Designing a minibinder against a Pandoraea cupin protein

The target, a cupin domain-containing protein from Pandoraea: MTAPALITFAPAQAGEAIFDHPAQARRLEGNPQRVTRPFYTDALGEFDCGEWTCEPGAWRIAFGPHRQEYFSVIEGRIRISDLDGNASEFGPGDACVIPAGFEGVFEVVEPVRKHFVMFERKAQS

The starting binder, 80 residues long: MKSKIFNVDLTPESVKKMKNHDGDPIELAFFLGKSLKTGEIKRFNAVRILGQKKPEITLSIAERSAPLSEAEFKELIKNR

Modelled complex:
């Protein structure tokens, strides 16, 4: 009978870093490298959190109907605009929710480091 | 298998399917790469973005990345 332990965002507790780029078809500016350092993913893969960094660049995003993200910016600057042209910027200390179904442009204006929670309910039939 | 761009001999560690940060389905593979020059071992990852008209596969270590062909990726992961 063992209670689960806390998972802190200490560097030693991070999972293996994952390096990637936005898909070419959605890329609008640059080809920024992104680094995901996962800290916790639940058993079903619905709740995924960690730290993320990204070089300056911009790409289109389109979240499905069950995928949403909370993030808080630790360093750098992000700009997110929707399909109607409304834009918001986020710098250190700012937080944001990208809700399910959101479509728009994600831009990294200054090299960013953020903490994130991605929640995606598994499909139900 | 050898990567000429990174000058390493790659050994697979793991492959799994997941979603990237944007929600794209991907295959994520980790490798140990042994430098052909120095013998130093470093960890690489390759990301194959699924659901695209053309395969998009990138092999990376830290700040360096290079594309992989479909054939190269399949060869690299077939022994896992």
């Amino acid at each position: 009978m063992t209670a689960p332990a806390l998972i802190t965002f200490a560097p030693a507790q991070a999972g293996e870093a994952i390096f990637d780029h936005p898909a070419q078809a959605r890329r609008l500016e640059g080809n920024p490298q992104r680094v995901t350092r996962p800290f916790y993913t639940d058993a079903l893969g619905e709740f995924d959190c960690g730290e993320w960094t990204c070089e300056p660049g911009a790409w289109r995003i389109a979240f499905g109907p069950h995928r949403q993200e909370y993030f808080s910016v630790i360093e750098g600057r992000i700009r997110i605009s929707d399909l109607d042209g409304n834009a918001s910027e986020f710098g250190p200390g700012d937080a944001c929710v990208i809700p399910a179904g959101f479509e728009g442009v994600f831009e990294v204006v200054e090299p960013v480091r953020k903490h994130f929670v991605m929640f995606e309910r598994k499909a139900q039939s | 298998m050898k990567s000429k761009i990174f000058n390493v001999d790659l050994t697979p560690e793991s492959v799994k399917k997941m979603k990237n940060h944007d929600g794209d389905p991907i295959e994520l593979a980790f490798f140990l790469g042994k430098s052909l020059k120095t013998g130093e071992i470093k960890r690489f990852n390759a990301v194959r973005i699924l659901g695209q008209k053309k395969p998009e596969i990138t092999l990376s270590i830290a700040e360096r990345s290079a594309p992989l062909s479909e054939a190269e990726f399949k060869e690299l992961i077939k022994n896992r």

The site includes the target's stretch from Glu16 to Arg27, along with Gln33 and Arg34. Nearby strands supply Trp52, Glu69, Lys114, Phe116 and Met118, which surround the binder's His21. All structures here are modeled, and every effect on binding is an estimate that no experiment has tested. Each design edits the current lead, initially the starting binder.

1. Q: Is predicted binding stronger or weaker after changing Asn20 to Leu? A: Much weaker, so the starting binder stays. Asn20, in the binder's second strand, hydrogen-bonds through its backbone to target Arg67. Leucine has the same backbone atoms, yet the variant cannot be placed reliably on the target. A greasy side chain may be unwelcome beside the charged target residues Asp20 and Arg34.

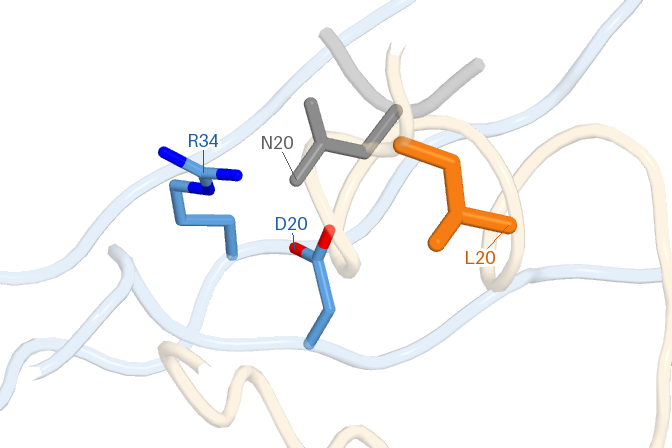
Asn20 to Leu, overlaid on the earlier pose near target Asp20 and Arg34, with the old side chain gray, the new one orange and target residues blue. Dashes in these pictures mark polar contacts in a single prediction; the discussion ignores those that don't recur across predictions.

2. Q: Does Ile49 to Phe make a weaker or stronger partner for the target? A: Stronger, the prediction says, and this becomes the current lead. Both side chains rest against target Ala23 from the fourth strand, and the broad ring may cover that small nonpolar residue better. Elsewhere, binder Ile61 gains a backbone hydrogen bond to target Gln33, binder Ala62 meets target Phe19, and binder Asp22 trades its salt bridge with target Arg26 for simple contact.

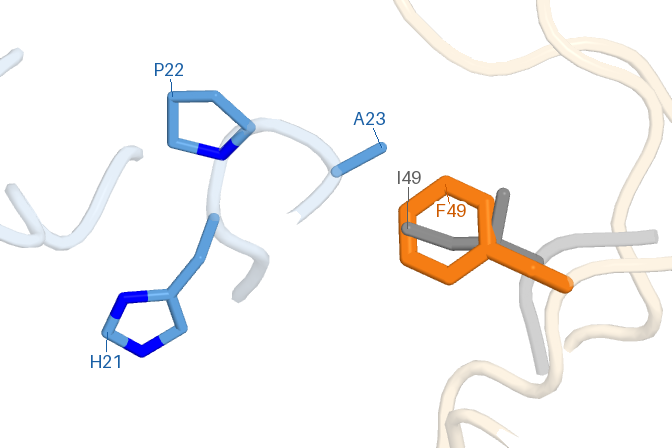
Ile49 to Phe, with target His21, Pro22 and Ala23.

3. Q: Relative to the current lead, does Asp9 to Glu bind more tightly or more loosely? A: Neither; predicted affinity is about the same, and Asp9 stays. This second-strand position has no lasting contact with the target as either acid. Binder Ser65 slips away from target His21 at no apparent cost.

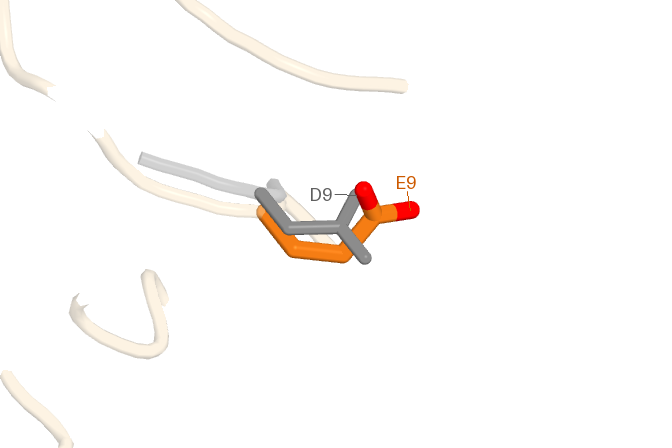
Asp9 to Glu, with no target residue near enough to draw.

4. Q: Say we change Lys74 to Glu. Gain, loss, or no real change in binding? A: No real change is predicted, and the edit is set aside. Neither side chain engages the target from the binder's helix, which probably explains why even a charge reversal passes unnoticed.

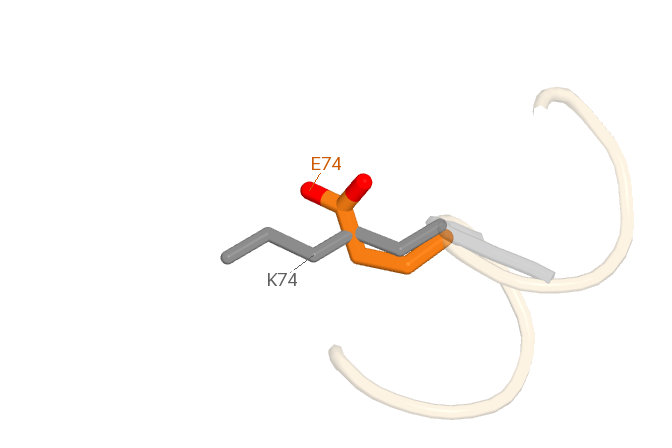
Lys74 to Glu, with no target residue in drawing range.

5. Q: Would you expect Phe30 to Asn to loosen the binder's hold? A: Yes, the modeled hold loosens greatly, so Phe30 stays. Its ring, on the third strand, lies against target Glu16, whereas the asparagine variant finds no dependable binding position. A small polar group probably cannot replace the ring's packing surface, and it may also support the binder's own sheet less well.

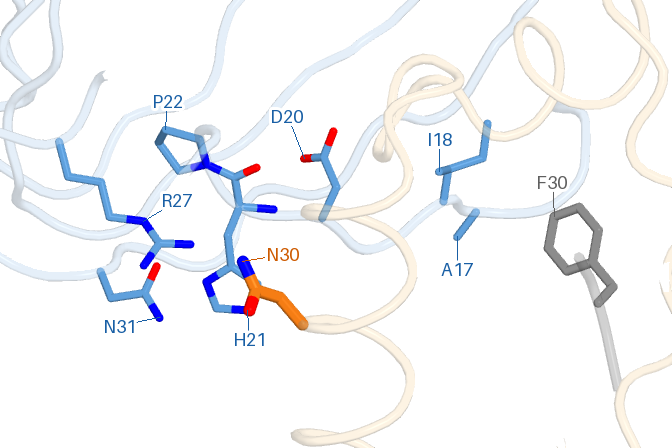
Phe30 to Asn, overlaid on the earlier pose, with target residues including Ala17, Ile18 and Asp20.

6. Q: If we change Arg64 to Gln, do we lose affinity? A: No, predicted affinity holds about level, and the current lead stands. Arg64, in the sixth strand, only grazes target Gln33. Glutamine makes a backbone hydrogen bond to it, but binder Ser65 loses its packing against target His21, so the changes may offset each other.

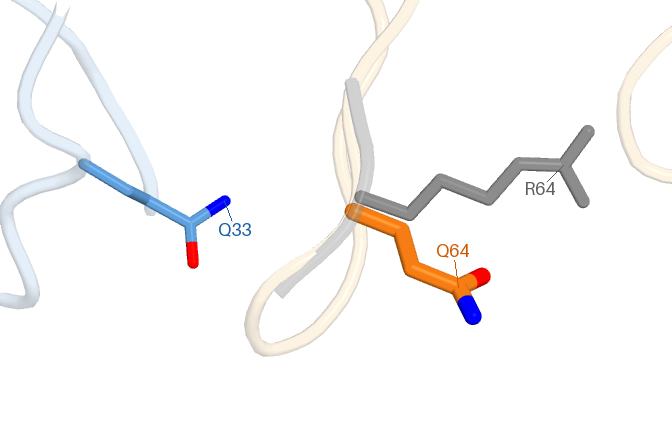
Arg64 to Gln, with target Gln33.

7. Q: Pick the word for binding after Leu28 to Arg: stronger or weaker? A: Weaker, as modeled, so Leu28 is kept. From the third strand it makes a hydrophobic contact with target Ile18, which arginine hardly reaches. A charged group is probably a poor partner for that side chain. Binder Asn45 picks up contact with Ile18, but backbone bonds to target Gln33 and binder Ala62's contact with target Phe19 disappear.

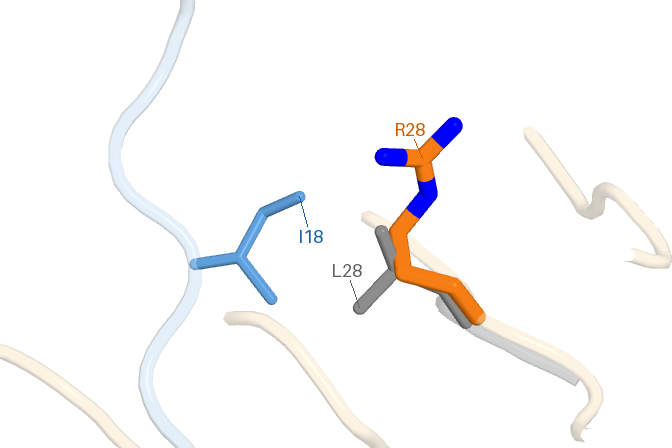
Leu28 to Arg, with target Ile18.

8. Q: Is the Glu56 to Trp variant a weaker or stronger partner? A: Weaker, by prediction, and it is dropped. Glu56, in the fifth strand, lies against target Ala23 and Gln24, hydrogen-bonds to the Gln24 backbone and forms a salt bridge with target Arg27. Uncharged, bulky tryptophan merely brushes Gln24, and the binder's bonds to target Gln33 also rearrange. Size seems no substitute for a well-placed carboxylate.

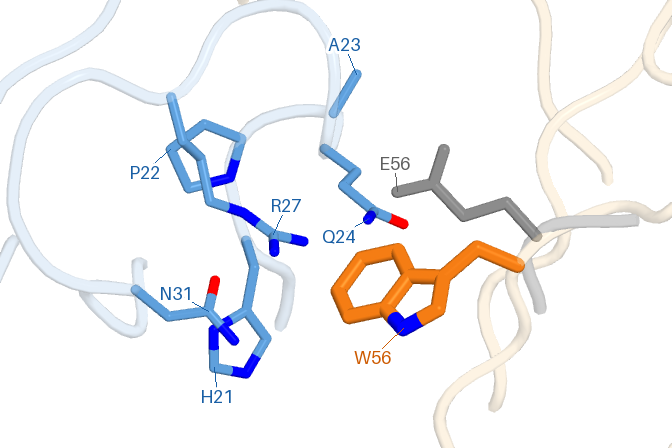
Glu56 to Trp, with target residues including Ala23, Gln24 and Arg27.

9. Q: Compared with the current lead, is the Glu13 to Leu variant a tighter or looser binder? A: Tighter, in the prediction, and Leu13 joins Phe49 in the current lead. Neither residue holds a contact with the target from this second-strand position, and binder Ser65 actually loses its packing against target His21 and its bond to target Gln33. The contacts do not explain the gain.

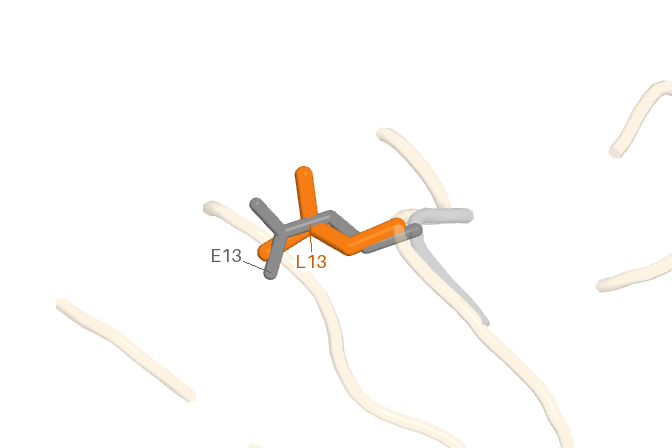
Glu13 to Leu, with no target residue close enough to show.

10. Q: Suppose we change Asn45 to His. Does binding gain, lose or stay level? A: A loss is predicted, so Asn45 remains. On the fourth strand, it touches target Phe19 and hydrogen-bonds to that residue's backbone. Histidine does the same and also reaches target Ile18. However, binder Ser60 loses Phe19 and binder Ile61 loses its bond to target Gln33, suggesting that the larger ring nudges the neighboring strand away.

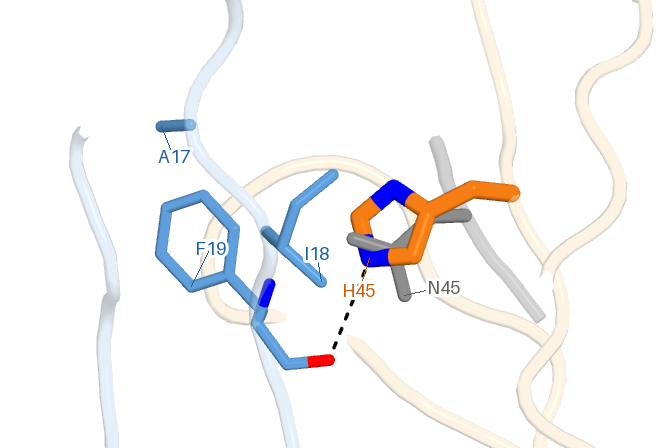
Asn45 to His, with target Ala17, Ile18 and Phe19.

11. Q: With Phe49 and Leu13 now in place, would you expect Asn20 to Leu to loosen the hold? A: Yes, the computed hold loosens, and Asn20 stays. Leucine keeps the backbone bond to target Arg67 and touches target Asp20, while binder Met18 reaches target Ile18. But nearby binder Asp22 loses its contact with target Arg26 and its hydrogen bond to target Trp59. Leucine may disturb this polar region in both backgrounds.

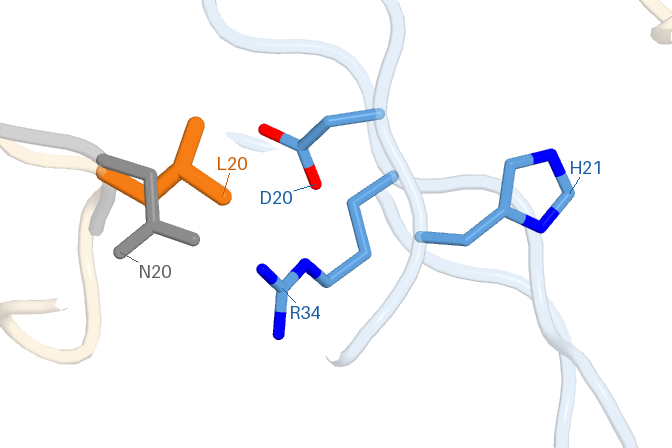
Asn20 to Leu, with target Asp20, His21 and Arg34.

12. Q: Does changing Ser65 to Leu cost affinity? A: Yes, predicted affinity falls sharply, and the edit is discarded. By now this sixth-strand serine only skims target His21, whereas leucine presses against target Phe19, Asp20 and His21. The added contact does not account for the fall, though leucine may crowd the site or shield polar groups from water.

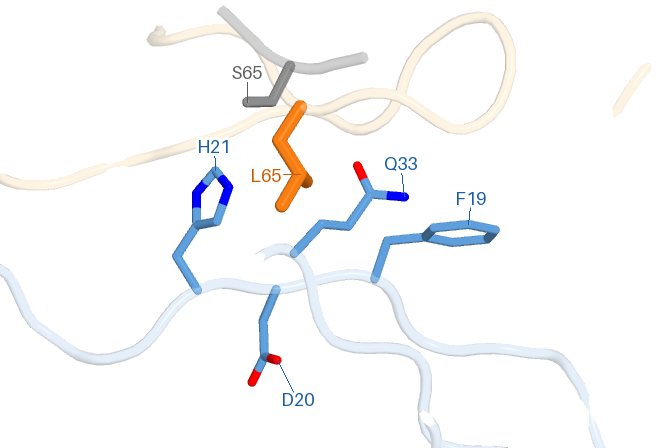
Ser65 to Leu, with target Phe19, Asp20, His21 and Gln33.

13. Q: Which word fits binding after Glu56 to Ala: stronger or weaker? A: Weaker, in the model, so Glu56 is retained. Alanine gives up the packing against target Ala23 and Gln24, the hydrogen bond and the salt bridge to target Arg27. Since both a small and a large replacement fare worse, glutamate's charge and reach are probably what count.

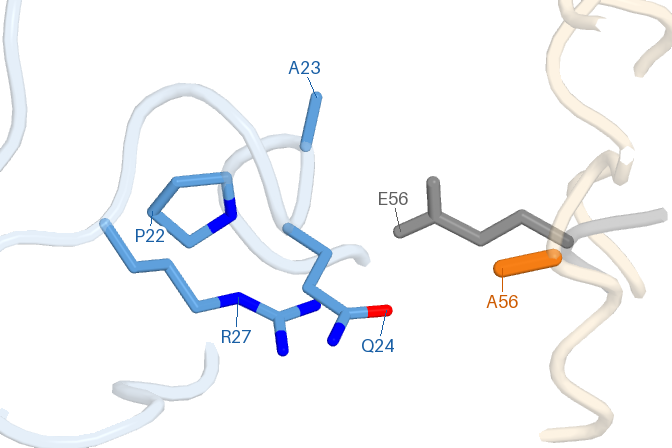
Glu56 to Ala, with target Pro22, Ala23, Gln24 and Arg27.

14. Q: Does Arg43 to Gln give a weaker or stronger partner? A: Apparently neither; predicted binding is similar, and Arg43 stays. From the fourth strand, arginine lies along target Glu16 and forms a salt bridge with it. Glutamine keeps the contact and substitutes a hydrogen bond, so a neutral donor seems sufficient.

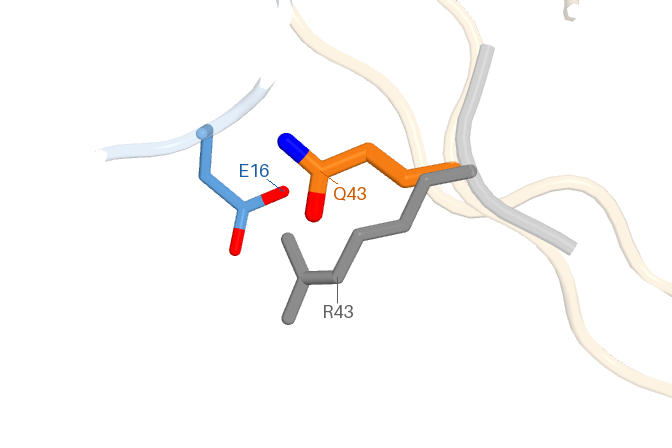
Arg43 to Gln, with target Glu16.

15. Q: Against the current lead, does Ile61 to Asn bind more tightly or more loosely? A: More tightly, as computed, and Asn61 is carried forward. Both residues bond to target Gln33 through their backbone at the end of the fifth strand, while another backbone bond to Gln33 moves from binder Glu63 to Ala62. Asparagine may suit the adjoining turn, but the contacts leave the cause uncertain.

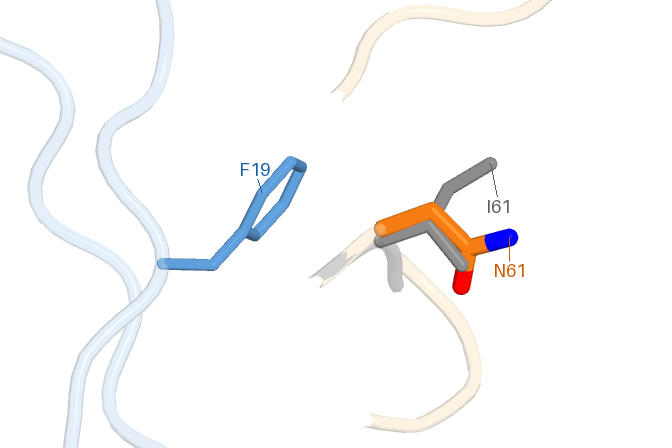
Ile61 to Asn, with target Phe19.

16. Q: Say we change Lys19 to Gln. Gain, loss, or no real change? A: No real change in predicted binding, so Lys19 remains. This second-strand lysine forms a salt bridge with target Glu120, whereas glutamine makes only glancing contact with Glu120 and target Arg67. The bridge evidently adds little, perhaps because water competes for both charges.

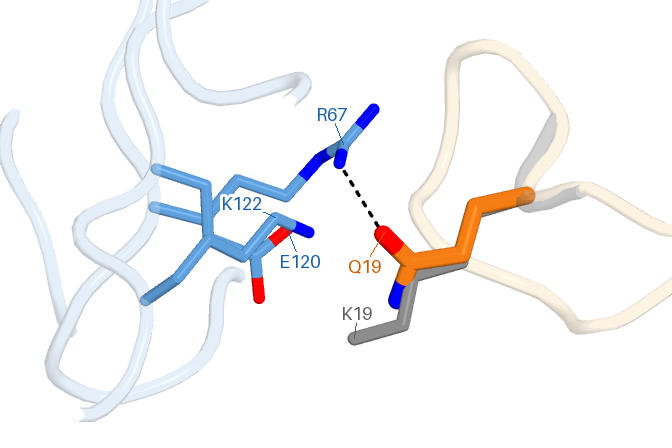
Lys19 to Gln, with target Arg67, Glu120 and Lys122.

The best design combines Ile49 to Phe, Glu13 to Leu and Ile61 to Asn, and is predicted to bind far better than the starting binder.

Its sequence: MKSKIFNVDLTPLSVKKMKNHDGDPIELAFFLGKSLKTGEIKRFNAVRFLGQKKPEITLSNAERSAPLSEAEFKELIKNR

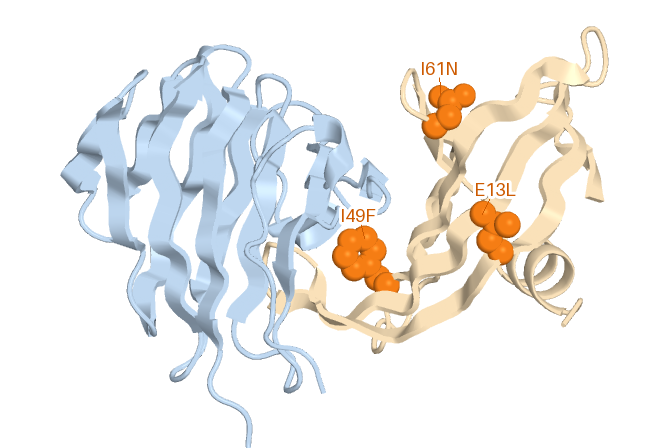
The final complex, with the target pale blue, the binder pale orange and the changed side chains as orange spheres.

What does this target want? In the final model, binder His21 sits among target Trp52, Phe116 and Met118 and hydrogen-bonds to target Glu69 and Lys114, while binder Asp22 and Asp24 pair with target Arg34 and Arg26. These positions look central, although no edit tests them.

The predictions favor hydrophobic binder side chains at 28 and 30, against target Ile18, and phenylalanine at 49, over target Ala23. They favor glutamate at 56 for target Arg27, a compact asparagine at 45 for the backbone of target Phe19, and a small serine at 65. Leu13 and Asn61 also help, for less clear reasons. Binder positions 19 and 43 tolerate glutamine in place of a salt bridge.

The predictions disfavor leucine at binder positions 20 and 65, histidine at 45, arginine at 28, asparagine at 30 and removal of the acid at 56. Extra contact alone is a poor guide, so check what a larger side chain costs its neighbors.